Researcher: A methionine on a strand, beside a helix bearing leucine, valine and isoleucine, marks this site on a DUF3343 domain-containing protein from Budviciaceae.

The target sequence is: MNPVDYQFLFYTPLGVILLKKQLMLKGIEFCVMDAPRQLSAECGMSVRFSLTKDEGYRSLINPQVSAVYRVECERYISLWQDSQ

The starting minibinder, 64 residues long, is: EEFEELFRELAAESPEFARIVREIRRRAEEIFRREGIHSERDRRRIYRQLFREYSSEFRRVLMQ

A model of the two together, with the target as the first chain:
């Protein structure tokens, strides 16, 4: 089992609330935190959580999500960007 | 339409969210009427701007 850490960025705080609700329904632990300084975000809040390799992050993308990154220690690897 | 469902969900989360969402909705509707905003793209832009204006209030509730 190799869990993968994700960082979701948003356009507005609404996205944070929506993702939080989805993760709670799925029983997934998460953390709401300041958007990492090295990442450009329109909303100053972000959500960090882990998924196992059999779970897909794409189903968690709502219209308020601006970007998704995979987190490796102190590095952020871009996985998805909204095409504004 | 998309935001109306989300507003209902937010209002159910807490009285503080309900108050903030109600204010945002009122301000958005006034802007839509005053400036003749009808497209979904323009409405979404205005809602995003308004939600960002209230970030401090959302942050306090979400990051406690």
């Amino acid at each position: 089992m190799n869990p993968v850490d994700y960082q979701f960025l948003f356009y507005t705080p609404l996205g944070v609330i929506l993702l939080k609700k989805q993760l709670m329904l799925k029983g997934i632990e998460f953390c709401v935190m300041d958007a990492p300084r090295q990442l450009s975000a329109e909303c100053g809040m972000s959500v960090r959580f882990s998924l196992t390799k059999d779970e897909g992050y794409r189903s968690l993308i709502n219209p308020q999500v601006s970007a998704v990154y995979r987190v490796e220690c102190e590095r952020y690897i871009s996985l998805w960007q909204d095409s504004q | 339409e998309e935001f109306e469902e989300l507003f209902r969900e937010l209002a159910a989360e807490s009285p503080e969210f309900a108050r903030i969402v109600r204010e945002i909705r009122r301000r958005a509707e006034e802007i839509f009427r005053r400036e003749g905003i009808h497209s979904e793209r323009d409405r979404r832009r205005i809602y995003r701007q308004l939600f960002r204006e209230y970030s401090s209030e959302f942050r306090r509730v979400l990051m406690q």

Modeller: Every structure and outcome discussed here is computed rather than measured. Each candidate carries replacements in the binder and is compared with the incumbent, the best design so far.

Researcher: What does Ser56→Gly do? This serine in helix 3 has no lasting contact with the target.

Modeller: It ranks about the same, so serine stays. Glycine makes no steady contact either, and its usual cost to a helix does not show.

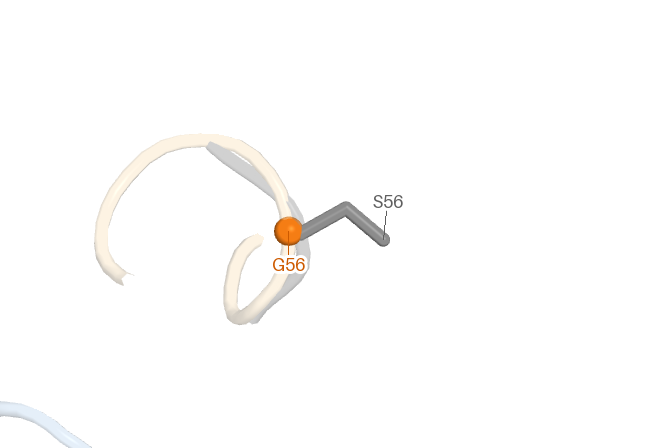
Ser56→Gly, with the old side chain gray and the new residue orange; target residues, blue in close-ups, are too distant to appear here. Here and below, any dashes link polar atoms that lie close in one sampled model; the text follows the consensus of the predictions, so the two can differ.

Researcher: And Arg59→Asp/Leu62→Val in helix 3? Arg59 forms a salt bridge with target Asp34 and touches Met45, while Leu62 rests on target Val16, Ile17 and Met45.

Modeller: This candidate ranks worse, with no reliable binding pose. Aspartate may repel Asp34, and valine may fall short of the hydrophobic patch, but their effects cannot be separated.

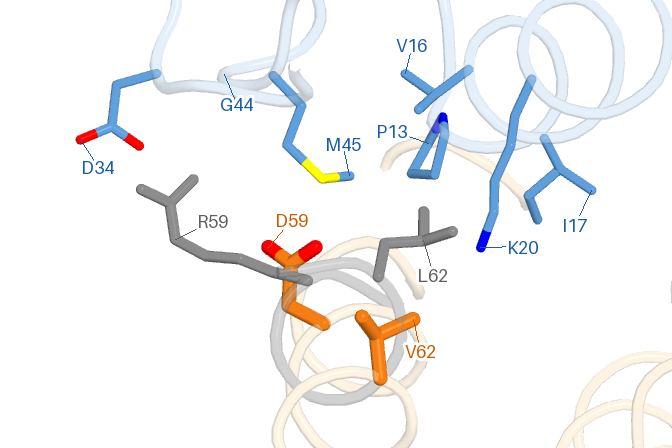
Arg59→Asp/Leu62→Val laid onto the earlier pose, near target Val16, Ile17, Asp34 and Met45.

Researcher: What about Phe51→Met/Arg59→Thr? Phe51, also in helix 3, lies against target Thr12 and Leu14, and Arg59 pairs with target Asp34.

Modeller: The pair ranks worse and cannot be placed with confidence. Losing the ring, the salt bridge or both could be responsible.

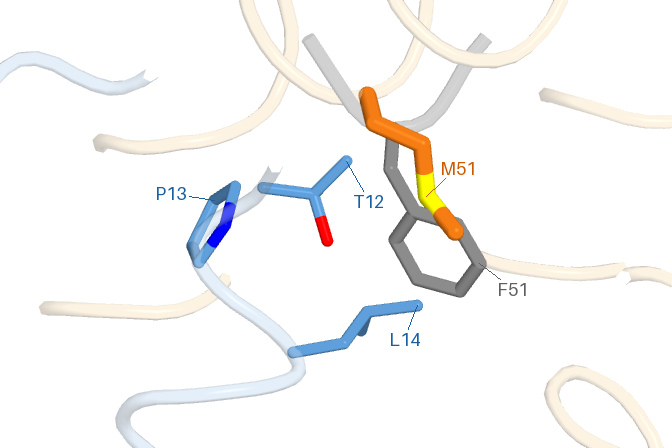
Phe51→Met beside target Thr12, Pro13 and Leu14.

Researcher: How does Glu13→Tyr fare? This helix 1 glutamate only grazes target Lys21.

Modeller: It ranks level with the incumbent and is not kept. Tyrosine meets target Ile17, but the pose shifts and binder Leu10 leaves that residue, so gains and losses may cancel.

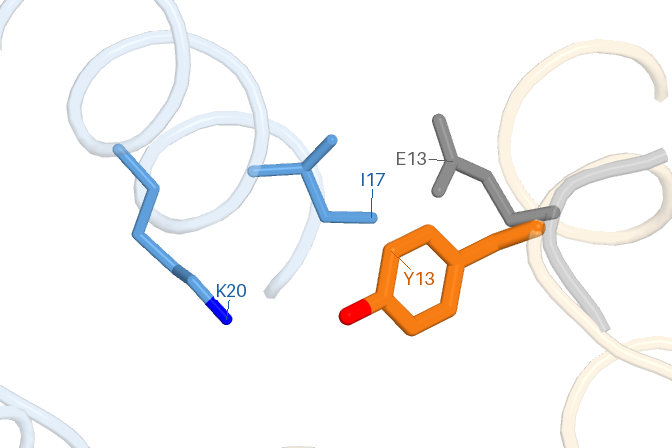
Glu13→Tyr with target Ile17 and Lys20, the old binder laid onto the new pose.

Researcher: Ser55 in helix 3 just brushes target Pro13. What comes of Ser55→Val?

Modeller: The ranking hardly moves, and the starting design stays. Valine packs against target Pro13 and Met45, so added contact alone does not explain the result.

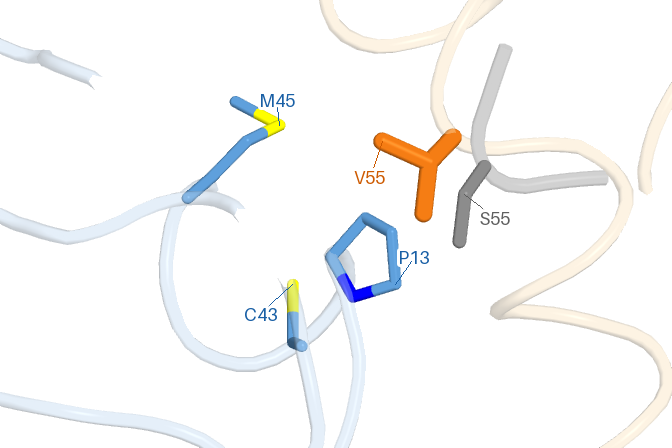
Ser55→Val with target Pro13, Cys43 and Met45.

Researcher: And Leu6→Asn, where the helix 1 leucine touches target Leu14 and Leu18?

Modeller: That ranks better and becomes the incumbent. Asn6 keeps only the Leu18 contact, while binder Phe3 gains one with target Gln64. A polar residue may suit a partly exposed position, though the contacts offer no clear explanation.

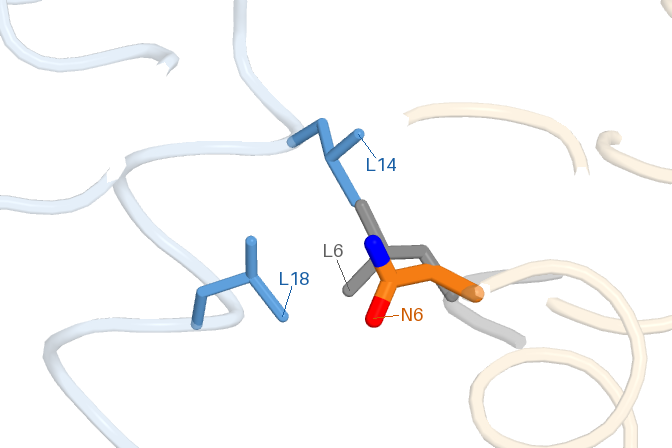
Leu6→Asn beside target Leu14 and Leu18.

Researcher: What happens with Phe17→Leu/Phe51→Asp? Phe17 in helix 2 touches target Ile17, and Phe51 covers target Thr12 and Leu14.

Modeller: It ranks far worse, and no dependable pose emerges. Burying a carboxylate against a largely nonpolar surface is a plausible cause, although the loss of the ring at 17 may contribute.

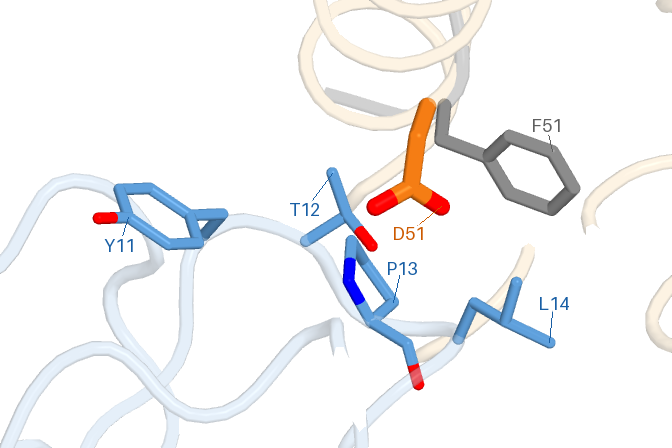
Phe51→Asp laid onto the earlier pose, with target Tyr11, Thr12, Pro13 and Leu14.

Researcher: How about Arg59→Ile alone, at the arginine that contacts target Asp34 and Met45?

Modeller: On this incumbent it ranks worse. Isoleucine lies along target Val32, Met33, Asp34 and Met45, but the pose shifts, and binder Glu2 and Phe3 lose their contacts with target Gln64. The new packing apparently does not repay those losses and the missing salt bridge here.

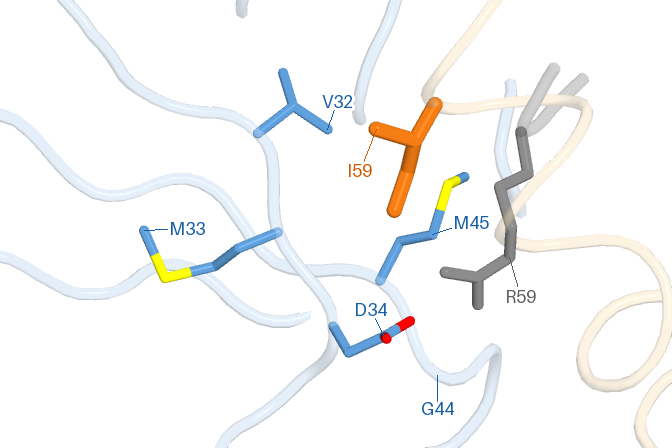
Arg59→Ile with target Val32, Met33, Asp34 and Met45.

Researcher: What of Leu10→Met/Phe17→Met? Leu10 in helix 1 sits on target Leu14 and Ile17, and Phe17 shares that isoleucine.

Modeller: The candidate ranks better, so both methionines are carried forward with Asn6. They keep the same partners, while binder Asn6 moves from target Leu18 to Leu14. Flexible hydrophobic chains may fit this helix more comfortably, but neither can be credited alone.

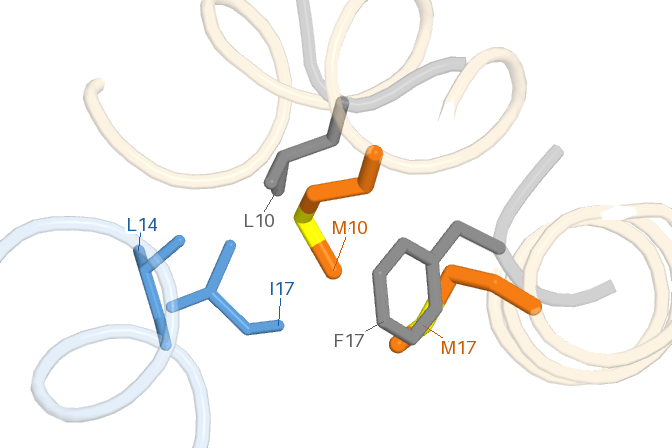
Leu10→Met/Phe17→Met against target Leu14 and Ile17.

Researcher: Met63, near the end of helix 3, contacts target Val32, Met33 and Met45. What does Met63→Lys do?

Modeller: Lysine ranks worse. It only skims target Lys20, and the binder shifts. The hydrophobic strand surface probably accommodates methionine more readily than a charged amine.

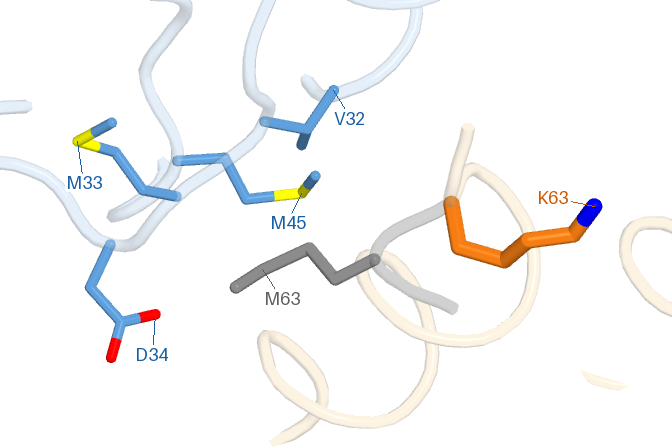
Met63→Lys with target Val32, Met33, Asp34 and Met45.

Researcher: And Glu13→Tyr on this incumbent, where Glu13 forms a salt bridge with target Lys20?

Modeller: Here it ranks worse. Tyrosine packs against target Ile17 and Lys20 and hydrogen-bonds to the lysine, but the charge pair is gone, as is that between binder Glu9 and target Lys21. The replacement may have cost less earlier because Glu13 was more loosely engaged.

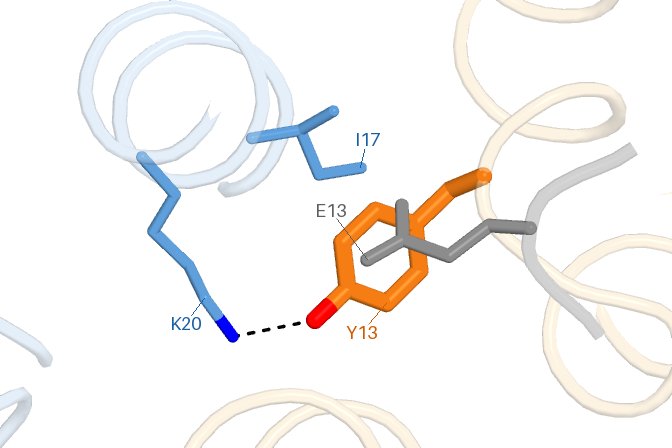
Glu13→Tyr beside target Ile17 and Lys20.

Researcher: What about Arg52→His/Leu62→Tyr in helix 3? Arg52 hydrogen-bonds to the backbone of target Tyr11 and pairs with Glu42; Leu62 covers target Val16, Ile17 and Met45.

Modeller: Together they rank worse. Histidine scarcely reaches Glu42. Tyrosine keeps Val16 and Ile17 and trades Met45 for target Val32 and a hydrogen bond to Lys20, while binder Phe58 leaves Ile17. Either the lost arginine contacts or the bulkier ring could be the cause.

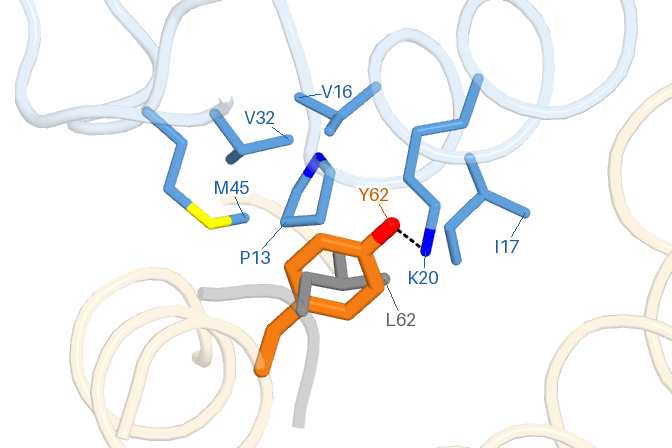
Leu62→Tyr among target Val16, Ile17, Lys20, Val32 and Met45.

Researcher: How does Asn6→Thr/Glu13→Arg do? Asn6 touches target Leu14, and Glu13 pairs with target Lys20.

Modeller: It ranks far worse, without a trustworthy pose. Arginine would bring positive charge toward the target's lysines, and branched threonine may unsettle helix 1, though neither effect is isolated.

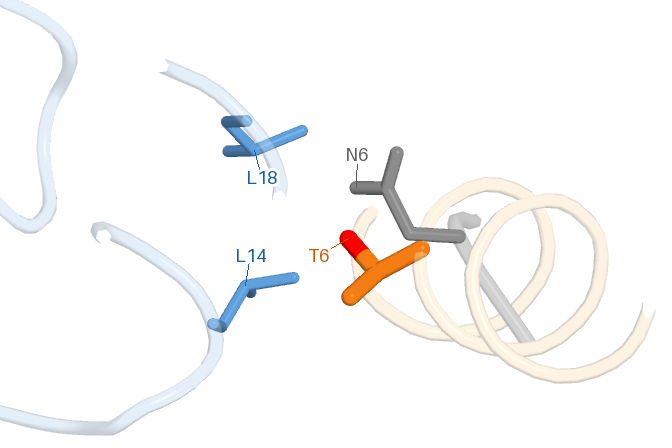
Asn6→Thr laid onto the earlier pose, near target Leu14 and Leu18.

Researcher: And Glu2→Gln/Phe3→Met? Glu2, just before helix 1, touches target Leu14 and Pro63 and hydrogen-bonds to Gln64. Phe3 leans on target Thr12 and Leu14.

Modeller: This one ranks worse. Neither new residue holds a steady contact, which suggests that the binder's N-terminal end loses its footing.

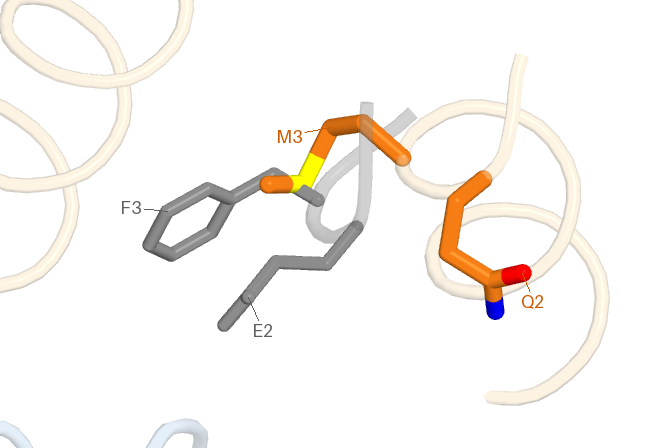
Glu2→Gln/Phe3→Met, the old binder laid onto the new pose, with no target residue near enough to draw.

Researcher: What does Arg52→Lys change, given the arginine's contacts with target Tyr11 and Glu42?

Modeller: The two designs rank about equally, so arginine remains. Lysine keeps the Glu42 salt bridge without the backbone hydrogen bond, hinting that charge matters more in this pose.

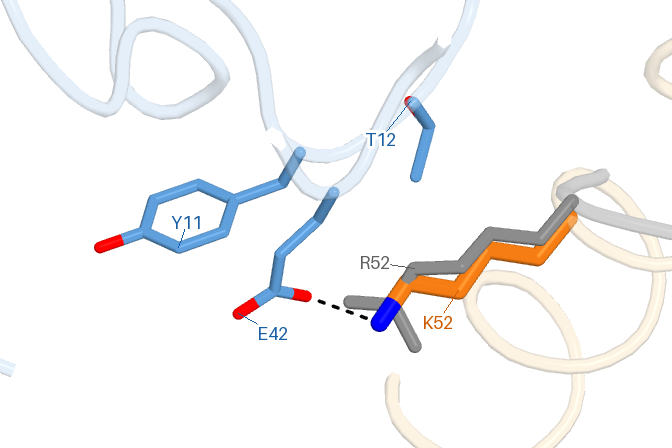
Arg52→Lys with target Tyr11, Thr12 and Glu42.

Researcher: And Arg48→Tyr/Arg59→Ile in helix 3? Arg48 rests on target Tyr11 and Thr12, while Arg59 pairs with target Asp34 and touches Met45.

Modeller: It ranks far better and takes over as incumbent. Tyr48 packs against target Glu42, and Ile59 against target Val32, Met33, Asp34 and Met45. The pose shifts, with binder Asn6 now hydrogen-bonding to target Thr12 and Gln64. Since Ile59 alone ranked worse earlier, it may need Tyr48 or the two methionines, or tyrosine may supply the gain itself.

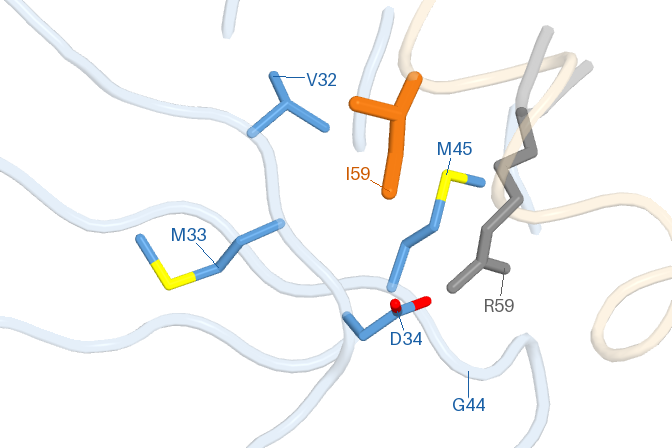
Arg59→Ile beside target Val32, Met33, Asp34, Gly44 and Met45.

Researcher: Which design is best overall?

Modeller: That one, which carries Leu6→Asn/Leu10→Met/Phe17→Met/Arg48→Tyr/Arg59→Ile. It ranks far better than the start, and its interface is predicted with confidence.

Its sequence is: EEFEENFREMAAESPEMARIVREIRRRAEEIFRREGIHSERDRRRIYYQLFREYSSEFIRVLMQ

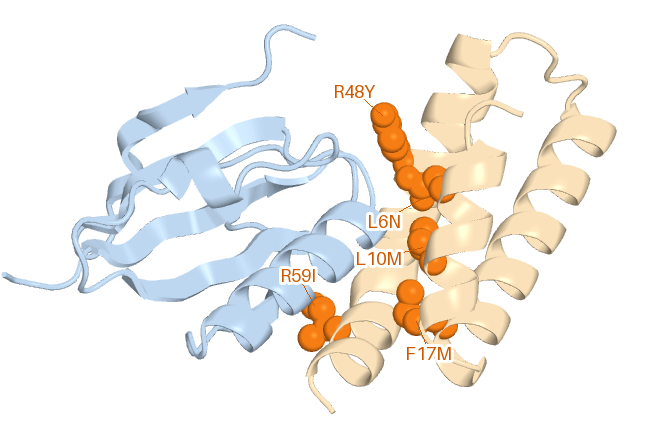
The whole final complex, target pale blue and binder pale orange, with side chains that differ from the start as orange spheres.

Researcher: What does this target want from a binder?

Modeller: The predictions favor hydrophobic cover over two neighbouring surfaces. Binder Met10, Phe51, Phe58 and Leu62 share the target helix at Pro13, Leu14, Val16 and Ile17. Binder Ile59 and Met63 cover the target strands around Val32 and Met45, although isoleucine is favored only in the design that also has Tyr48.

Around that core they favor polar partners: asparagine at 6 for target Thr12 and Gln64, glutamate at 13 for target Lys20 or Lys21, and arginine or lysine at 52 near target Glu42. The replacements at 55 and 56 make little difference.

They disfavor lysine at 63 and, judging from paired replacements, aspartate at 51 or 59, arginine at 13, valine or tyrosine at 62, and changing Glu2 and Phe3 together. Because the pose can shift, each replacement is best judged alongside the residues that accompany it.